Shaping a minibinder against a bacterial STAS/SEC14 domain protein

The target is a bacterial STAS/SEC14 domain-containing protein: MFEITQCGDNRIDMSFGGKLDSEEMKALLDEFVDKTKDVENGTMLYTIHEFDFPTLSAIGVELTRLPELFRHTRKFKKVAVLAEQQWIRKISELEGMLFPGLDIKGFPPNDTENAEAWLTQ

The starting binder has 63 residues: QFALYDFVALAYYIEEAAKKGDKKELKIAMKLFDLAVESFEKAYAEYLEEDEEEKKKKKKKNH

Predicted starting complex, target first:
């Protein structure tokens, strides 16, 4: 399951949990592209609830759209990731280091207040 | 979405298929890993090319 919310002021809230299949991945990617199309220097709160790896077919769907996804990722300057798993938080931060102009920071799931504060800095 | 998660996910699937002896799933996961490398390289190159174009535009404005 997933949810993407346009919060105004170039702010997107995104969450997902559980195992995504290819149909859910297609829907997620289509909604992401649509809801981020007008974002400029955006911020995002990205919440991972019950993490599980997507299906192999879902990964395949995502891979076919990576260039499009990266073009829309460029619209953001800061992404706060709420995740229970430390390795997920660290991988997210590493990805931010690869992308000039993008800063990603991970937070434990009970630390929304600090994530929000960081996003507004 | 975060592409580095795809590499972690595929490594997990490769390891699990190998443990099970599931040669069909192993082949599929390994093929997807190769596609992930190719897709990431292409998408990342485009991202960096776009970043360099933005820097050049800023330099021309500040002349």
């Amino acid at each position: 399951m997933f949810e993407i919310t346009q919060c105004g002021d170039n702010r997107i809230d995104m969450s997902f949990g559980g195992k995504l299949d290819s149909e859910e991945m297609k829907a997620l990617l289509d909604e992401f592209v649509d809801k981020t199309k007008d974002v400029e220097n955006g911020t995002m709160l990205y919440t991972i609830h019950e993490f599980d790896f997507p299906t192999l077919s879902a990964i395949g769907v995502e891979l076919t759209r990576l260039p499009e996804l990266f073009r829309h990722t460029r619209k953001f300057k800061k992404v706060a990731v709420l995740a229970e798993q430390q390795w997920i938080r660290k991988i997210s931060e590493l990805e931010g280091m690869l992308f000039p102009g993008l800063d990603i920071k991970g937070f434990p799931p009970n630390d929304t207040e600090n994530a929000e504060a960081w996003l507004t800095q | 979405q975060f592409a580095l998660y795809d590499f972690v996910a595929l490594a997990y699937y490769i390891e699990e298929a190998a443990k099970k002896g599931d040669k069909k799933e192993l082949k599929i996961a390994m093929k997807l890993f190769d596609l992930a490398v190719e897709s990431f390289e292409k998408a990342y190159a485009e991202y960096l090319e776009e970043d360099e174009e933005e820097k050049k535009k800023k330099k021309k404005k500040n002349h």

The site is largely hydrophobic. The binder's first helix lies against target residues Phe53, Ile59, Ile88 and Ile91, while its second runs past Leu56, Leu63, Phe70 and Arg74 to a loop holding Phe99 and Pro100. Nothing here was tested at the bench: all structures and effects on binding are model predictions. Each design is built on and compared with the incumbent, the best sequence so far.

The first design, Q1K+A43I, is a poorer predicted binder than the start. Lys1 makes a backbone hydrogen bond to the target's Glu62, and Ile43 touches the same target residues as alanine did. However, the binder's Ala3 and Phe40 lose the target's Phe70, so the bulkier isoleucine may be crowding its neighbors.

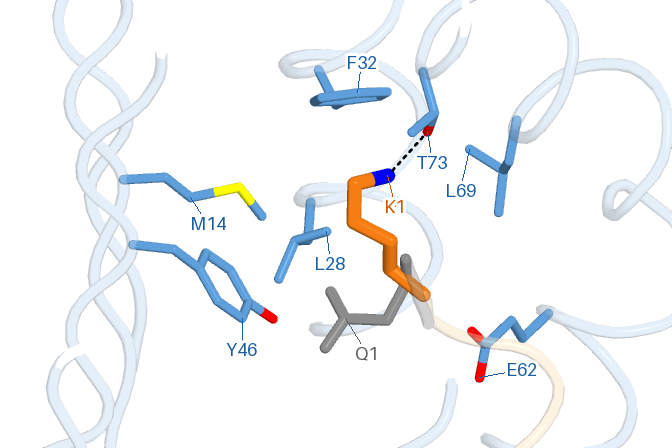
Q1K near the target's Met14, Tyr46 and Glu62, with the old side chain gray, the new one orange and target residues blue. Dashes in these pictures mark polar contacts in a single prediction; the text goes by what most predictions agree on, which may be fewer bonds.

L48F+E50W leaves predicted binding about the same and is not kept. Phe48 gives up leucine's contact with the target's Pro100. Trp50 still lies against the target's Arg74 but cannot form a salt bridge; the binder's Glu46 picks one up, perhaps compensating.

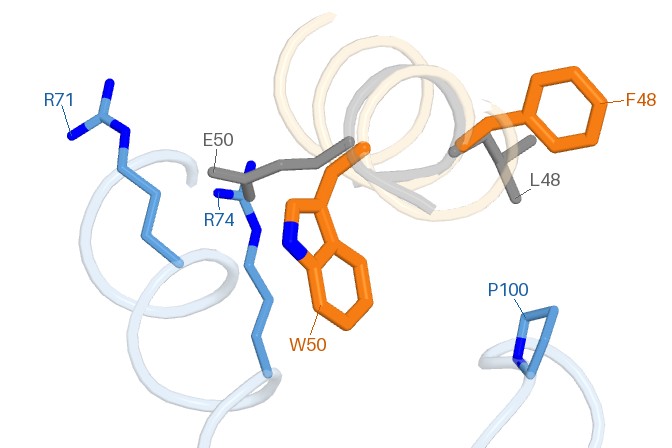
E50W and L48F with the target's Arg71, Arg74 and Pro100.

I28L+Y47W is predicted to be harmless but no help, so the start stays. Leu28 settles against the target's Leu56. Trp47 trades a hydrogen bond to the target's Pro100 backbone for bonds to Thr73 and the Phe70 backbone, apparently an even exchange.

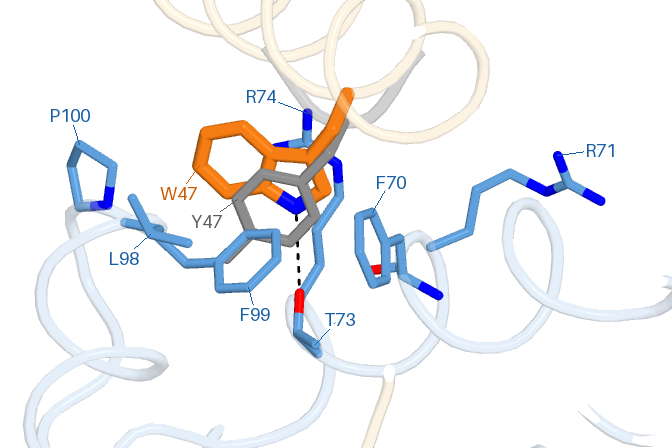
Y47W among the target's Phe70, Thr73, Arg74 and Pro100.

L10A+Y44L is predicted to weaken binding greatly. Ala10 hardly reaches the target's Ile59, which leucine covered. Leu44 keeps the target's Phe99 but loses Leu98, including tyrosine's hydrogen bond to its backbone. Either loss could be responsible.

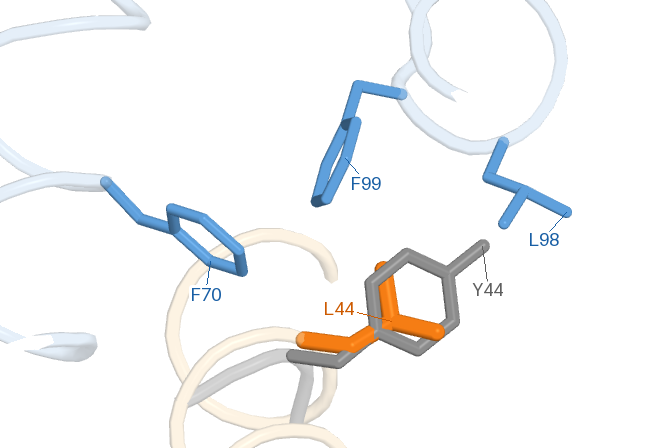
Y44L beside the target's Phe70, Leu98 and Phe99.

With Q1M+S39Q, predicted binding is stronger, and this design becomes the incumbent. Met1, like the glutamine before it, only grazes the target. Ser39 hydrogen-bonded to the backbone of the target's Leu63; the longer Gln39 also bonds to that of Thr64 and rests against Leu66. That reach is the likelier explanation, though the binder's Lys42 and Glu54 gain contacts too.

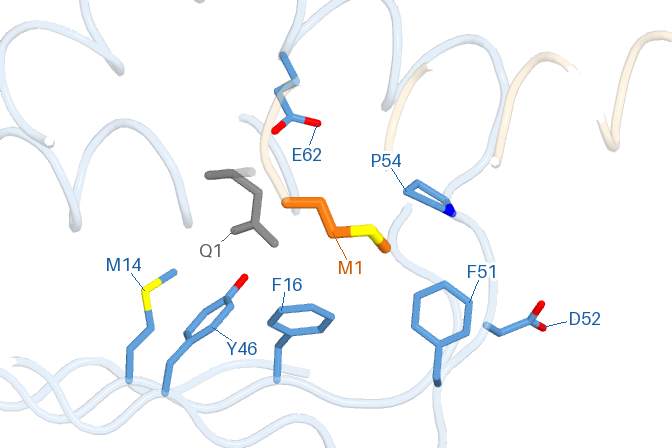
Q1M near the target's Met14, Tyr46 and Glu62.

E46W+E52Y is predicted to boost binding and is carried forward as well. Glu46 formed a salt bridge with the target's Arg71, whereas Trp46 lies against both Arg71 and Arg74. A broad aromatic ring suits arginine's flat, charged group, which may explain the gain. Position 52 has no lasting target contact before or after.

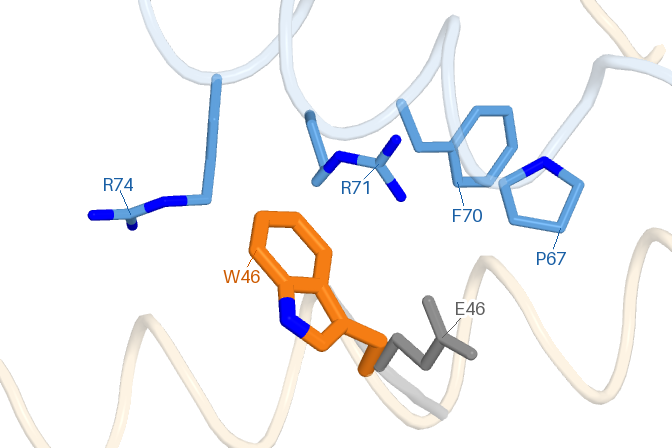
E46W with the target's Arg71 and Arg74.

I28E+Y44H makes little difference to predicted binding, and the incumbent stands. Glu28 meets the target's Leu56, which isoleucine only brushed. His44 no longer nestles against the target's Leu98 but preserves the hydrogen bond to its backbone, suggesting that a smaller ring serves if it can still donate that bond.

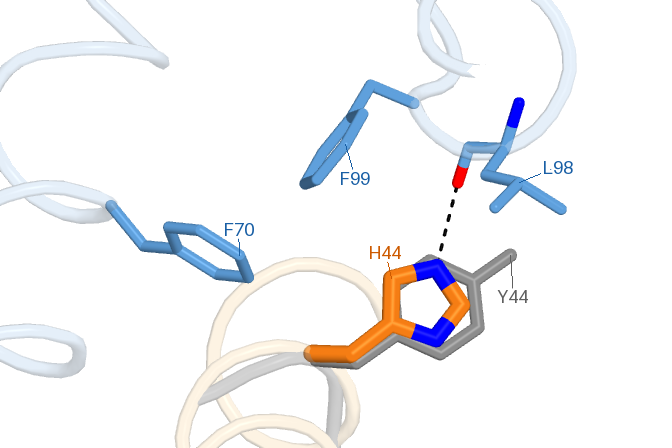
Y44H next to the target's Phe70, Leu98 and Phe99.

Y44I+D51E is predicted to be harmful. Ile44 contacts the target's Phe70, Leu98 and Phe99, and Glu51 adds a salt bridge to its Arg74. Yet isoleucine cannot hydrogen-bond to the Leu98 backbone, a loss that may outweigh those gains.

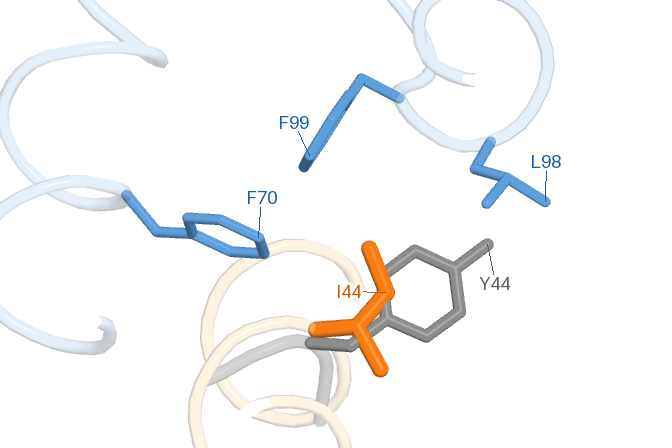
Y44I against the target's Phe70, Leu98 and Phe99.

L4H+L35Q gives a poorer predicted binder. Leu4 sat among the target's Ile91, Leu94, Glu95 and Leu98; His4 loses both leucines and a backbone hydrogen bond to Glu95. Gln35 largely lets go of the target's Leu63. Both substitutions put polar groups against greasy surfaces, a plausible cost.

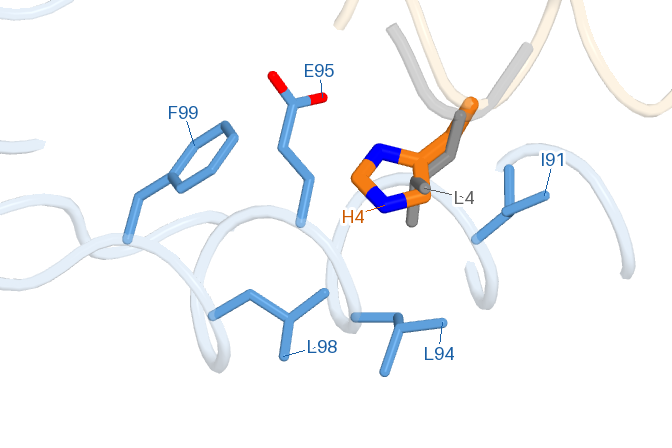
L4H facing the target's Ile91, Leu94, Glu95 and Leu98.

Predicted binding is weaker with Q39M+W46E. Met39 spreads over the target's Leu63, Thr64, Leu66 and Pro67 but forfeits glutamine's hydrogen bonds. Glu46 recovers its salt bridge to the target's Arg71 at the expense of tryptophan's contact with Arg74. This fits the earlier gains at these positions without separating them.

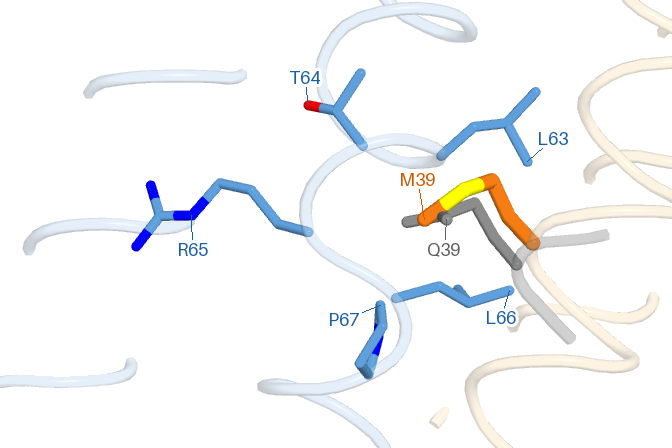
Q39M along the target's Leu63, Thr64, Leu66 and Pro67.

Y5Q+A43F is predicted to diminish binding sharply. Tyr5 fitted against the target's Ile48, Ile88 and Ile91 and hydrogen-bonded to Ser92, all of which Gln5 merely skims. Phe43 reaches the target's Phe99 but leaves Leu66 and Pro67. The binder's Ala3 loses contacts too, again hinting that bulk at 43 is disruptive.

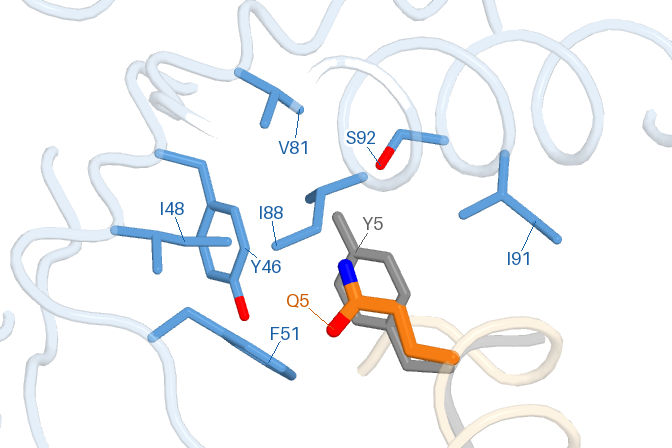
Y5Q amid the target's Ile48, Ile88, Ile91 and Ser92.

L10R+E54Q is a much poorer predicted binder. Arg10 brings a charge to the target's hydrophobic Ile59 and Leu63 and makes little contact with either, losing leucine's hold on Ile59. Neutral Gln54 drops the salt bridge to the target's Arg74, which may add to the cost.

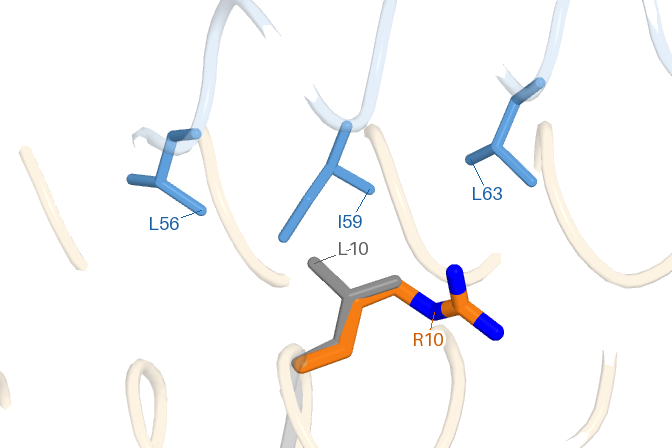
L10R near the target's Leu56, Ile59 and Leu63.

F40H+Y44F is predicted to weaken binding. His40 touches the target's Leu66 in place of Phe70. Phe44 takes up Phe70 and keeps Leu98 and Phe99, but without a hydroxyl it cannot bond to the Leu98 backbone. That bond again seems to matter, although His40 may share the blame.

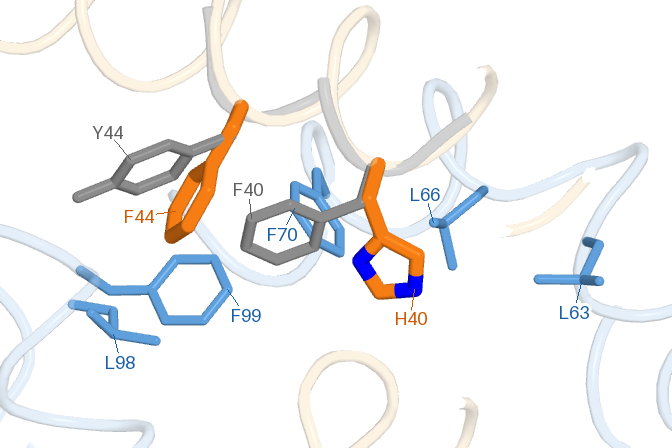
Y44F and F40H with the target's Leu66, Phe70, Leu98 and Phe99.

For Y5S+Q39L, predicted binding is far weaker. Ser5 is too short to fill tyrosine's place and scarcely reaches the target's Ile91. Leu39 keeps the target's Leu63 but loses Leu66 and glutamine's hydrogen bonds. Both replacements of the binder's Tyr5 accompany large setbacks, pointing to it as an anchor.

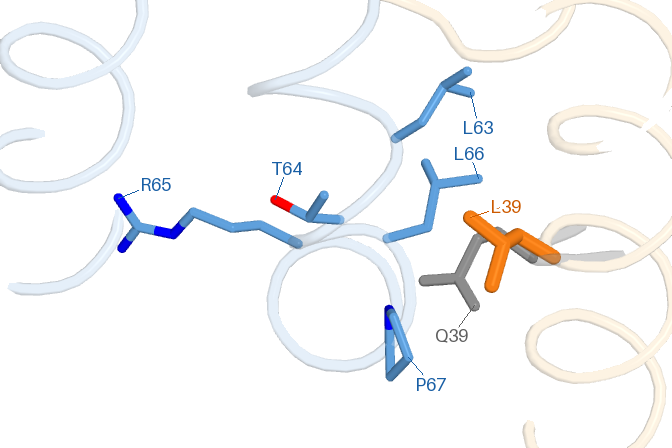
Q39L beside the target's Leu63, Thr64 and Leu66.

A3G+E50D has essentially no predicted effect and is set aside. Gly3 loses alanine's fit against the target's Leu66 and Phe70 and its backbone hydrogen bond to Glu95. The backbone of the binder's Met1 takes over that bond, and Asp50 turns a simple contact with the target's Arg74 into a salt bridge, possibly balancing the loss.

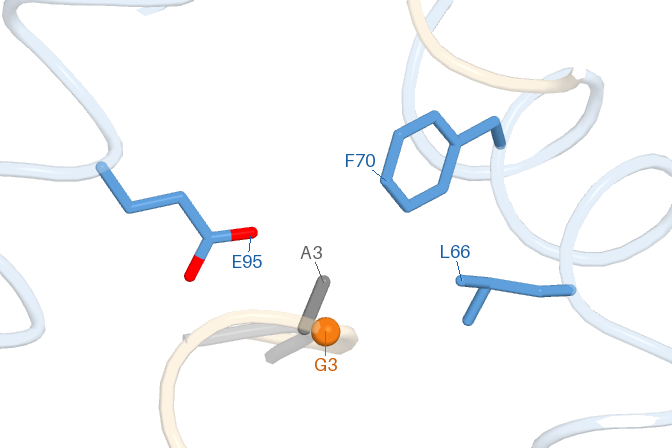
A3G near the target's Leu66, Phe70 and Glu95.

L10D+K42Q is predicted to be very harmful. Short, charged Asp10 loses close contact with the target's Ile59, and Gln42 slips away from its Pro67. Alanine, arginine and aspartate at binder position 10 all come with large losses, suggesting a need for hydrophobic bulk, though none was tried alone.

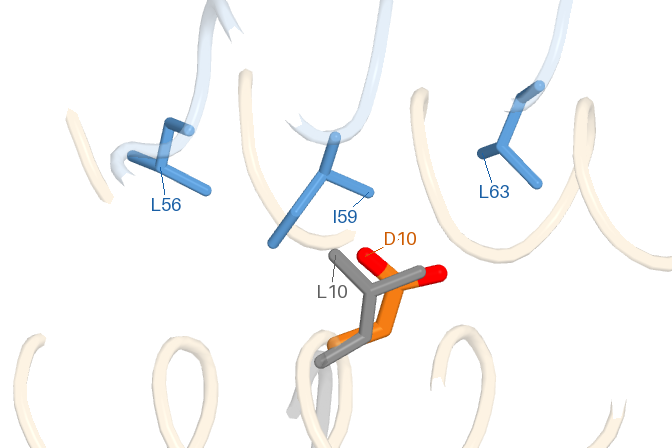
L10D with the target's Leu56, Ile59 and Leu63.

The best design overall carries Q1M+S39Q+E46W+E52Y. It is a far better predicted binder than the start, with a confidently modelled interface: MFALYDFVALAYYIEEAAKKGDKKELKIAMKLFDLAVEQFEKAYAWYLEEDYEEKKKKKKKNH

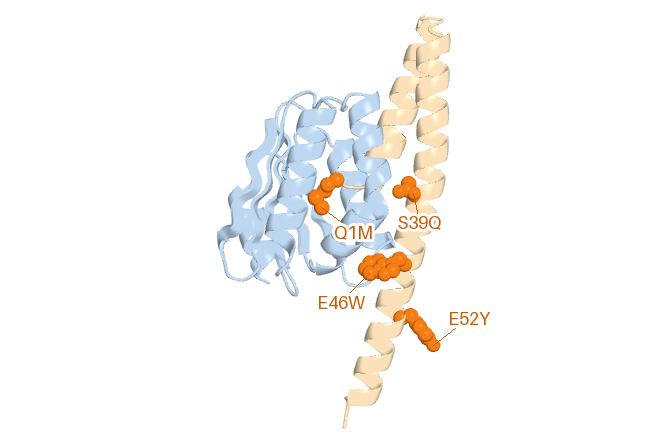
The final complex, with the target pale blue, the binder pale orange and side chains that differ from the start as orange spheres.

So what does this target want? Because substitutions came in pairs, the lessons for single positions are inferences. On the binder's first helix, the predictions favor Leu4 against the target's Ile91, Leu94 and Leu98, Tyr5 reaching Ile88 and Ser92, and Leu10 covering Ile59. The binder's Tyr13 also contacts the target's Phe53 and Leu56, but was never varied.

On the second helix, they favor side chains that hydrogen-bond to the target's backbone: glutamine at 39 for Leu63 and Thr64, and tyrosine or histidine at 44 for Leu98. They also favor hydrophobic residues at 35 and 40, a small one at 43, and tryptophan at 46 against the target's Arg71 and Arg74. Binder positions 28, 47, 48 and 50 appear more forgiving. Avoid small or polar replacements for the first helix's hydrophobic anchors, bulk at 43, and purely hydrophobic side chains at 39 and 44, even when they touch more of the target.